The target, a ToxN/AbiQ family toxin from a Eubacteriales type III toxin-antitoxin system: MSITCCYIKEQYFKEHSSFVKMLDPGNTAKQSHRSYLCLKITNDGNDYYLPLRNNLGADVRPYGRIGHSVPSASRSDAGLDYRYALIVNDSKYIEIPTTQKIPNKQWNKITADYNNIISEFTVYLSGFKKALKKNRINREALYRESSLINFTSELTS

The starting design, an 80-residue helical minibinder: MSAKELYKKFIKFLKSEVKRFIKDYDPDLSYEIIKNVLKSLADRFKEYMKEDFSSKDVKKLEKDFDKKFKSLLKKLKKKF

Backbone model:
């Protein structure tokens, strides 16, 4: 099993400029330089991409259900943000670098915690799907700002 | 906030999460998935506490926490 980090090509963001709740909206160059953790969930069928961010907020380290803490040398609050996960089921949009570009400290933590990250995101996704089904997304802080709202057809199929 | 108060707050948080998982049961979330999430949270909290407090200050609290955490996992497992 290969744990993969990748970039999402600028073409993806240009072609999906109508998507809401995106990181760095309107800055496709910055969006395409962000590292994503590639993730699949058993019996789900979708390819998920979890962004690595420099600051998830201090509460993510002990209490965060919005992400997984992955501190860097300069950013103690860095981590993977489940709220801004993207579903990209067409591999033409995905760039897998020949060498991984994430700093070794962060990469080692991601790989060591990989099964936990899958479980945490599965729980986040379950909660998002329930909120979607009950029309509660806009009323729940955990889901209100999630980019997953762009992927309702993929999540309900 | 003292180490003792932070552990008490975290235990309260975990109890609330276990109650939520039991009340809002999702057949697609196995006991193992939920246990992994709770263990990940517990491990992260312990590492967080080691940054701000000496091992002397947290050792007894960790032992008490581990006992309560085991009890919470047992309660969760009974519902799944």
């Amino acid at each position: 099993m290969s744990i993969t980090c990748c970039y999402i090509k600028e073409q993806y963001f240009k072609e999906h400029s109508s998507f809401v709740k995106m990181l760095d909206p309107g800055n496709t160059a910055k969006q395409s330089h962000r590292s994503y953790l590639c993730l699949k969930i058993t019996n789900d069928g979708n390819d998920y991409y979890l962004p690595l961010r420099n600051n998830l907020g201090a509460d993510v380290r002990p209490y965060g259900r919005i992400g997984h803490s992955v501190p860097s040398a300069s950013r103690s609050d860095a981590g993977l943000d489940y709220r801004y996960a993207l579903i990209v089921n067409d591999s033409k949009y995905i760039e897998i670098p020949t060498t991984q570009k994430i700093p070794n400290k962060q990469w080692n933590k991601i790989t060591a915690d990989y099964n936990n990250i899958i479980s945490e995101f599965t729980v986040y996704l379950s909660g998002f799907k329930k909120a979607l089904k009950k029309n509660r997304i806009n009323r729940e802080a955990l889901y209100r700002e999630s980019s997953l709202i762009n992927f309702t057809s993929e999540l309900t199929s | 906030m003292s180490a003792k108060e932070l552990y008490k707050k975290f235990i309260k948080f975990l109890k609330s999460e276990v109650k939520r998982f039991i009340k809002d049961y999702d057949p697609d979330l196995s006991y193992e998935i939920i246990k992994n999430v709770l263990k990940s949270l517990a491990d992260r909290f312990k590492e967080y506490m080691k940054e701000d407090f000496s091992s002397k200050d947290v050792k007894k609290l960790e032992k008490d926490f581990d006992k309560k955490f085991k009890s919470l996992l047992k309660k969760l497992k009974k519902k799944f």

One side of the target site runs from Arg61 through a loop carrying Pro62, Tyr63 and Arg65 to His68. The other is a helical face that includes Asn116, Ser119, Glu120, Val123, Ser126 and Lys130. The binder meets them with its first two helices and the connecting loop. All structures and binding outcomes here are computed, and none has been measured.

The first variant puts valine in place of Lys9, a helix 1 residue that only grazes the target's Tyr63. After this mutation, the binder is predicted to bind more loosely than the starting design. Valine makes the same marginal contact, so the interface offers no clear explanation.

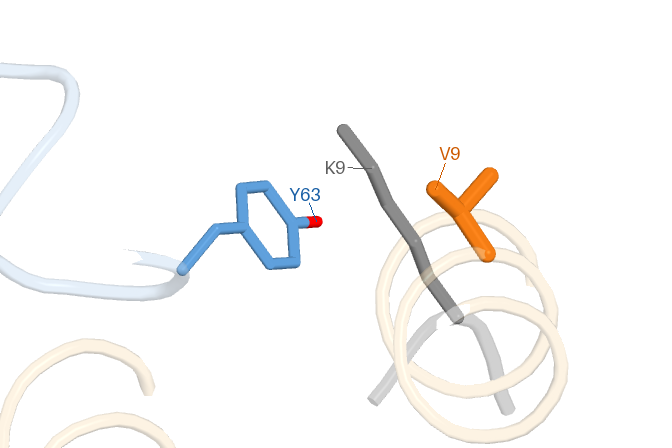
Valine (orange) in place of Lys9 (gray), with the target's Tyr63 in blue. In every panel, a dashed line is a polar contact in that particular model; the text goes by what most predictions agree on, which may be fewer bonds.

Next comes histidine in place of Asp24, which sits at the end of helix 1 and hydrogen bonds through its backbone to the target's Lys130. Taken alone, this variant is expected to bind less tightly than the starting design. The backbone bond survives, but the binder's distant Glu51 loses its salt bridge to the target's Arg61. Removing a negative charge beside a lysine may also cost something.

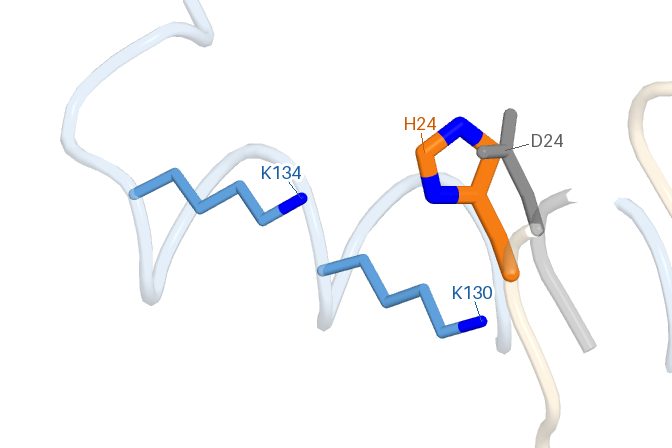
Histidine in place of Asp24, with the target's Lys130 and Lys134.

Another variant combines alanine in place of Phe21, valine in place of Phe45 and aspartate in place of Glu51. The original residues respectively rest against the target's Val123, brush its Pro62 and pair with its Arg61. Looking at the three together, the predicted verdict is unfavorable. Val45 settles against Pro62, but Ala21 and Asp51 lose their partners, probably because they are too short to reach.

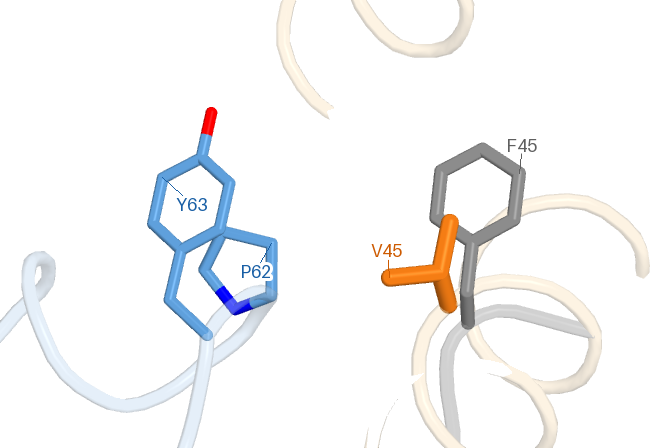
Valine in place of Phe45, with the target's Pro62 and Tyr63.

Now take aspartate in place of Glu17, alanine in place of Leu29 and tyrosine in place of Leu41. Glu17 forms a salt bridge with the target's Arg65, and Leu29, in the binder's loop, covers the target's Thr122, Val123 and Ser126. Leu41, on helix 2, skims the target loop. This combination is expected to weaken binding greatly. No reliable bound arrangement emerges, so contacts cannot tell us which mutation is responsible.

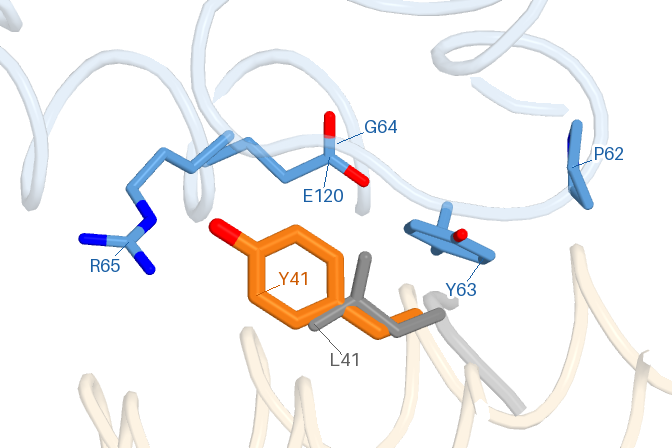
Tyrosine in place of Leu41, with the target's Pro62 to Arg65 and Glu120.

The next variant has serine in place of Phe13, serine in place of Asp26 and threonine in place of Asn36. Phe13 lies against the target's Tyr63, Asp26 hydrogen bonds to its Ser126, and Asn36 just reaches its Asn116 and Ser119. For this binder, association is predicted to be disfavored relative to the starting design. Ser26 keeps the hydrogen bond and Thr36 meets Ser119, but Ser13 loses hold of the target. The missing nonpolar cover on Tyr63 is a plausible cause, though it is not isolated.

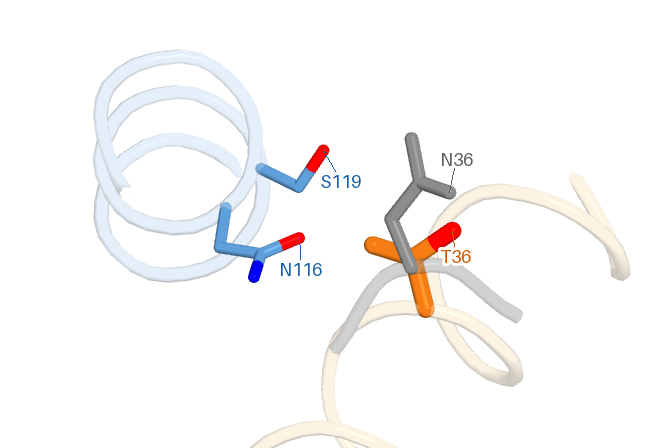
Threonine in place of Asn36, with the target's Asn116 and Ser119.

On helix 2, histidine goes in place of Arg44, the salt bridge partner of the target's Glu120. In this variant, modelled recognition is poorer than in the starting design. His44 leans on the target's His68, but the bridge is gone. A short, mostly neutral ring seems a poor substitute for a long cation.

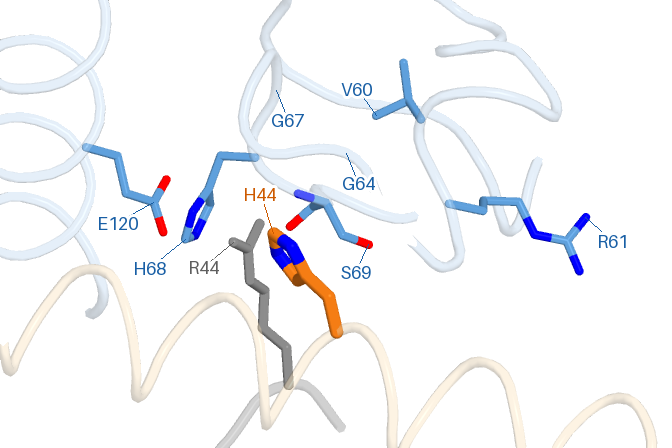
Histidine in place of Arg44, with target residues including His68 and Glu120.

Then come tyrosine in place of Phe10, leucine in place of Arg44 and aspartate in place of Glu51, at positions that contact the target's Tyr63, Glu120 and Arg61, respectively. After these mutations, the binder is predicted to bind more loosely. Leu44 finds Tyr63, but Tyr10 and Asp51 make no lasting contact. The salt bridges from binder positions 17, 44 and 51 all disappear, which probably outweighs the new packing.

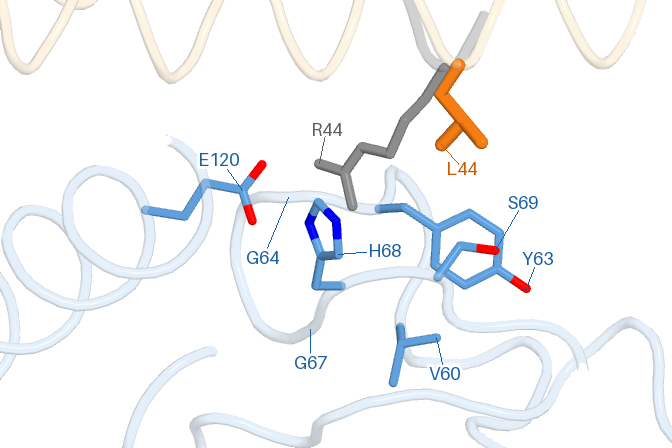
Leucine in place of Arg44, with target residues including Tyr63, His68 and Glu120.

Still on the starting design, consider leucine in place of Phe13, tyrosine in place of Leu41 and phenylalanine in place of Tyr48. Phe13 contacts the target's Tyr63, Leu41 lightly touches its Pro62 to Gly64, and Tyr48 lies over its Arg61 and Pro62. Taken as a whole, this variant is predicted to bind more tightly, and all three mutations are carried forward.

Leu13 touches both Tyr63 and Arg65 of the target, Tyr41 spans its Arg65 and Glu120, and Phe48 keeps the old packing. Elsewhere, the binder's Phe45 gains the target's Tyr63, and Asp24 trades its bond to the target's Lys130 for a salt bridge with Arg136. Fuller coverage of the target loop may explain the gain, but no single mutation can claim it. Tyr41 also appeared in a variant that fared much worse, so a combined result says little about each member.

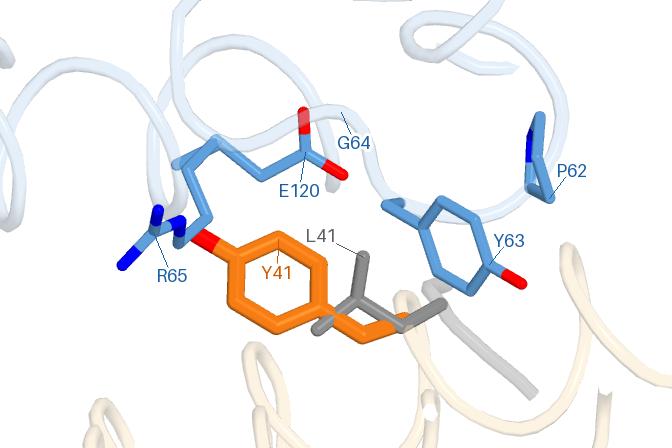
Tyrosine in place of Leu41, with target residues including Arg65 and Glu120.

On this new background, asparagine goes in place of Arg44. The arginine here touches the target's Arg61, hydrogen bonds to its Gly64 backbone and His68, and pairs with its Glu120. Looking at this mutation, the computed verdict is strongly unfavorable. Asn44 makes only glancing contacts, and the binder's Tyr41 slips off Glu120. Asparagine presumably lacks the reach and charge to tie the two sides of the site together.

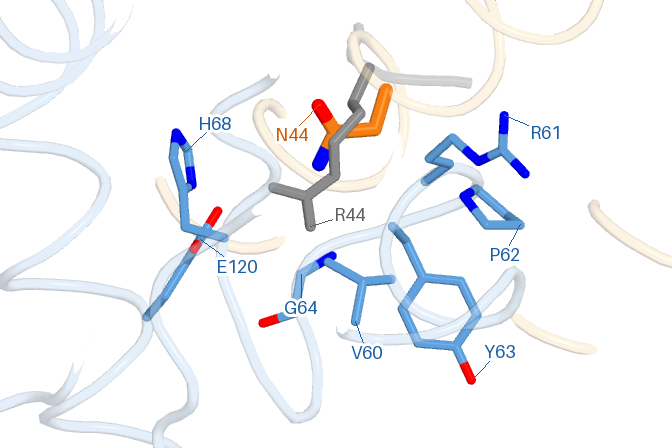
Asparagine in place of Arg44, with target residues including Arg61, Gly64, His68 and Glu120.

A helix 1 variant has tryptophan in place of Leu6, threonine in place of Arg20 and asparagine in place of Phe21. Leu6 grazes the target's Tyr63, Arg20 has no stable partner, and Phe21 sits against the target's Val123. The set is expected to weaken binding sharply. Trp6 reaches the target's Pro62, but neither Thr20 nor Asn21 engages. As with alanine at position 21, losing the hydrophobic contact with Val123 may contribute.

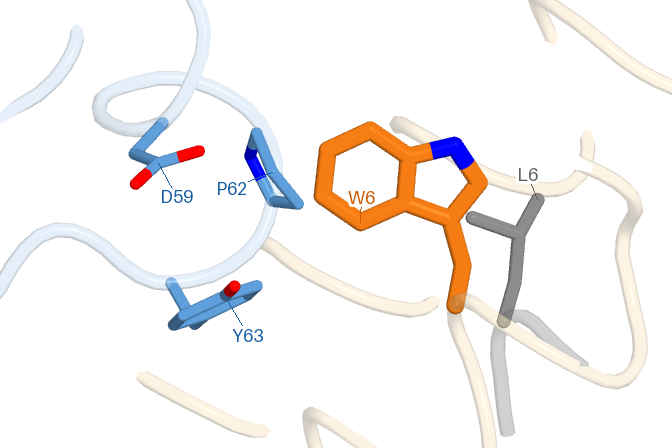
Tryptophan in place of Leu6, with the target's Asp59, Pro62 and Tyr63.

Next is arginine in place of Tyr41, whose ring lies against the target's Arg65 and Glu120. For the binder carrying it, predicted association is favored over the best design so far, and Arg41 is kept. It runs alongside Arg65 despite their like charges, while the binder's Arg20 gains a salt bridge with the target's Glu140 and approaches its Arg136. The binder's Ser40 and Arg44 each give up a hydrogen bond, so the contacts do not fully explain the gain. The nearby acid Glu120 may help offset the repulsion.

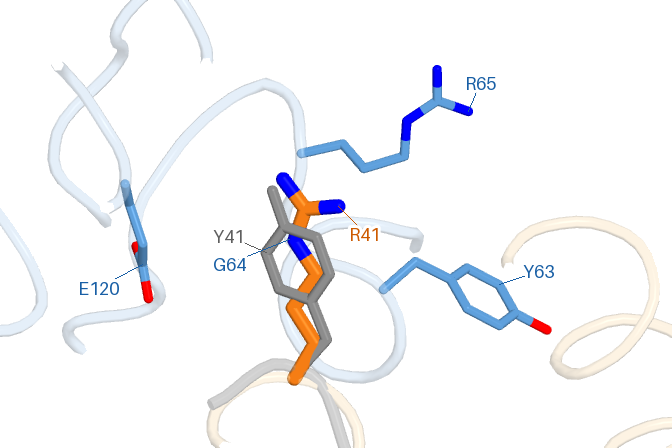
Arginine in place of Tyr41, with the target's Tyr63, Gly64, Arg65 and Glu120.

The following variant puts glutamate in place of Lys9, proline in place of Leu29 and methionine in place of Phe45. Lys9 now rests on the target's Tyr63, Leu29 on its Val123 and Ser126, and Phe45 on its Pro62 and Tyr63. Here, modelled recognition is far poorer than in the best design so far. Glu9 disengages, Pro29 keeps only Ser126 and Met45 only Tyr63. The binder's Asp26 also loses its hydrogen bond to Ser126, suggesting that proline distorts the loop, though any of the three could contribute.

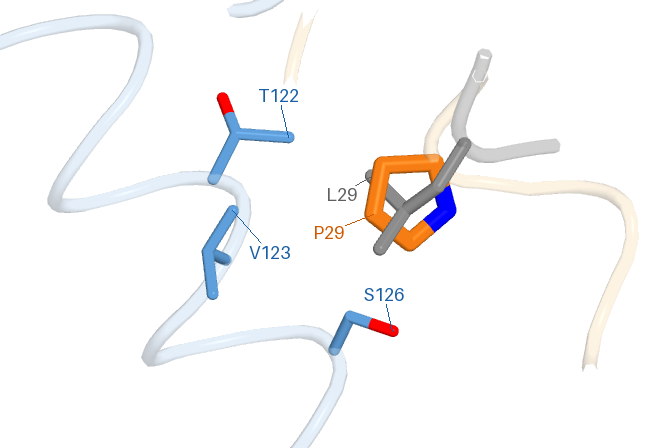
Proline in place of Leu29, with the target's Thr122, Val123 and Ser126.

Histidine then goes in place of Arg41, the neighbor of the target's Arg65. After this mutation, the binder is expected to bind more loosely. His41 only brushes the target loop and Glu120, although the binder's Ser40 regains its hydrogen bond to that glutamate. Leucine made similarly faint contacts, so position 41 appears to reward length.

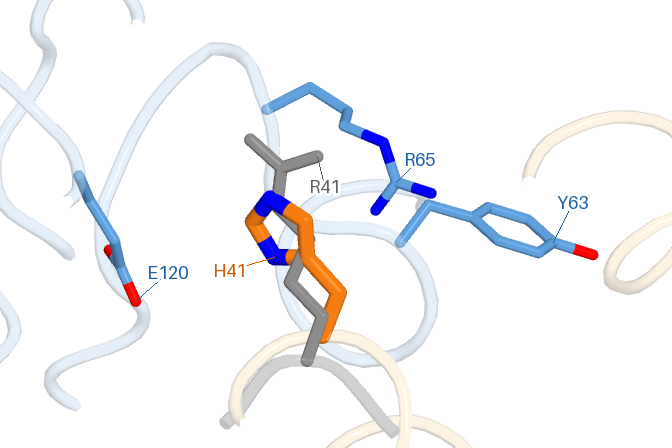
Histidine in place of Arg41, with the target's Tyr63, Arg65 and Glu120.

Another combination is glutamate in place of Leu6, leucine in place of Phe10 and lysine in place of Arg44. Leu6 skims the target's Tyr63 and Phe10 presses on it, while Arg44 now bonds to the target's His68 and bridges its Asp113 and Glu120. Taken together, these mutations are predicted to loosen binding relative to the best design so far. Glu6 hydrogen bonds to Tyr63 and Leu10 keeps the packing, but Lys44 loses both bridges and scarcely reaches His68. Charge alone may not replace arginine's branched hydrogen bonding group, although lysine is not tested separately.

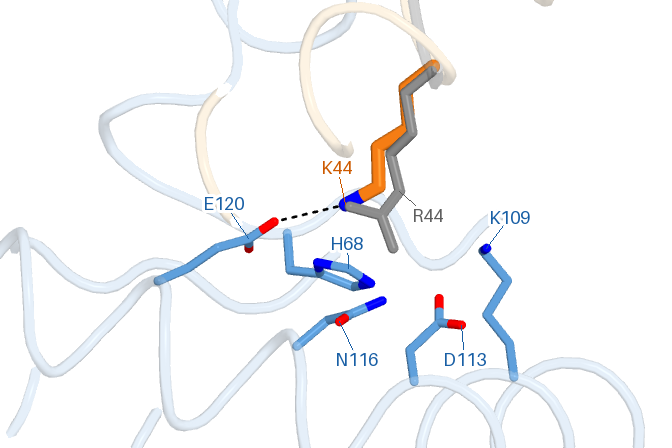
Lysine in place of Arg44, with target residues including His68, Asp113 and Glu120.

Now consider leucine in place of Phe21, histidine in place of Arg41 and leucine in place of Phe45. The old side chains meet the target at Val123, at Arg65, and at Pro62 and Tyr63, respectively. Looking at this set, the predicted verdict is unfavorable. All three replacements make only faint contact. His41 is already unfavorable alone, so the cost of the leucines is uncertain, but neither reproduces phenylalanine's packing.

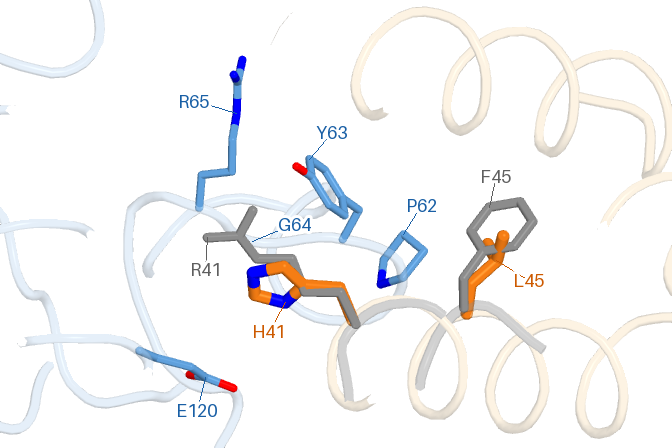
Histidine in place of Arg41 and leucine in place of Phe45, with the target's Pro62 to Arg65 and Glu120.

On helix 2, alanine goes in place of Val37, which faces the target's Ser119 and Glu120. This mutation is expected to improve binding, and it is carried forward. Ala37 keeps both contacts and adds the target's Val123. The binder's Leu13, Ile33 and Ser40 also pick up the target's Arg65, Thr122 and Asn116, respectively. A smaller side chain probably lets the helices settle closer, and alanine also suits a helix better than valine does.

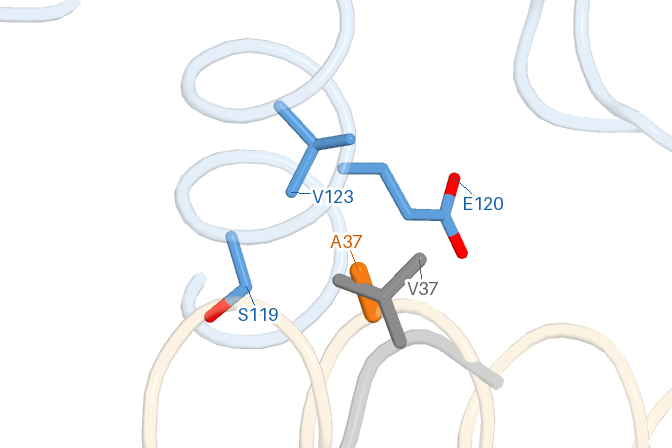
Alanine in place of Val37, with the target's Ser119, Glu120 and Val123.

On helix 3, tyrosine goes in place of Lys75, which makes no sustained contact with the target. For this binder, association is predicted to be roughly on par with the best design so far. Tyr75 is likewise out of reach, the likely reason it matters little, and lysine stays.

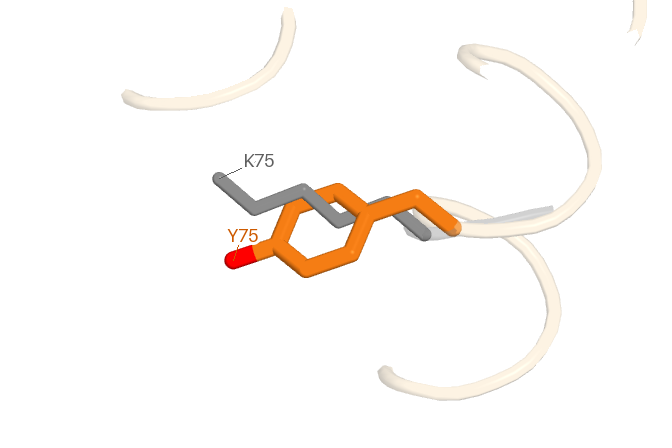
Tyrosine in place of Lys75, with no target residue near enough to show.

The best design overall carries Leu13, Ala37, Arg41 and Phe48. Its interface is confidently modelled, and it is predicted to bind far better than the starting design: MSAKELYKKFIKLLKSEVKRFIKDYDPDLSYEIIKNALKSRADRFKEFMKEDFSSKDVKKLEKDFDKKFKSLLKKLKKKF

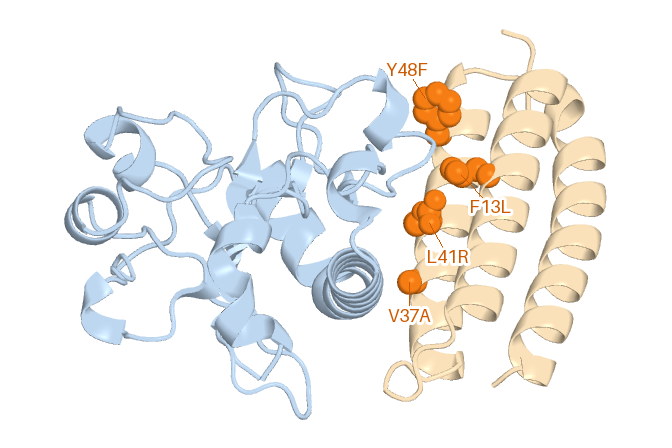
The final complex, with the target pale blue, the binder pale orange and the mutated side chains as orange spheres.

For this target, the predictions favor long, charged side chains at the center of helix 2. Arg44 engages the target's His68, Asp113 and Glu120, and every variant replacing it fares worse. Arg41 lies along the target's Arg65 and hydrogen bonds to its Tyr63 backbone. Against the target helix, they favor a small residue at binder position 37, with Ser40 nearby bonding to Glu120.

Around that center, the favored design offers hydrophobic cover. Its Phe10, Leu13, Phe45 and Phe48 surround the target's Pro62 and Tyr63, while its Phe21, Leu29 and Ile33 cover the area around the target's Val123. At the rim, the binder's Glu17, Asp24 and Glu51 pair with the target's Arg65, Arg136 and Arg61, with Arg20 meeting the target's Glu140 and Asp26 its Ser126. The predictions argue most directly against shortening Arg41 or Arg44. With less certainty, since the mutations came in groups, they also discourage small or polar residues in the hydrophobic patches, aspartate in place of the bridging glutamates, and proline at position 29.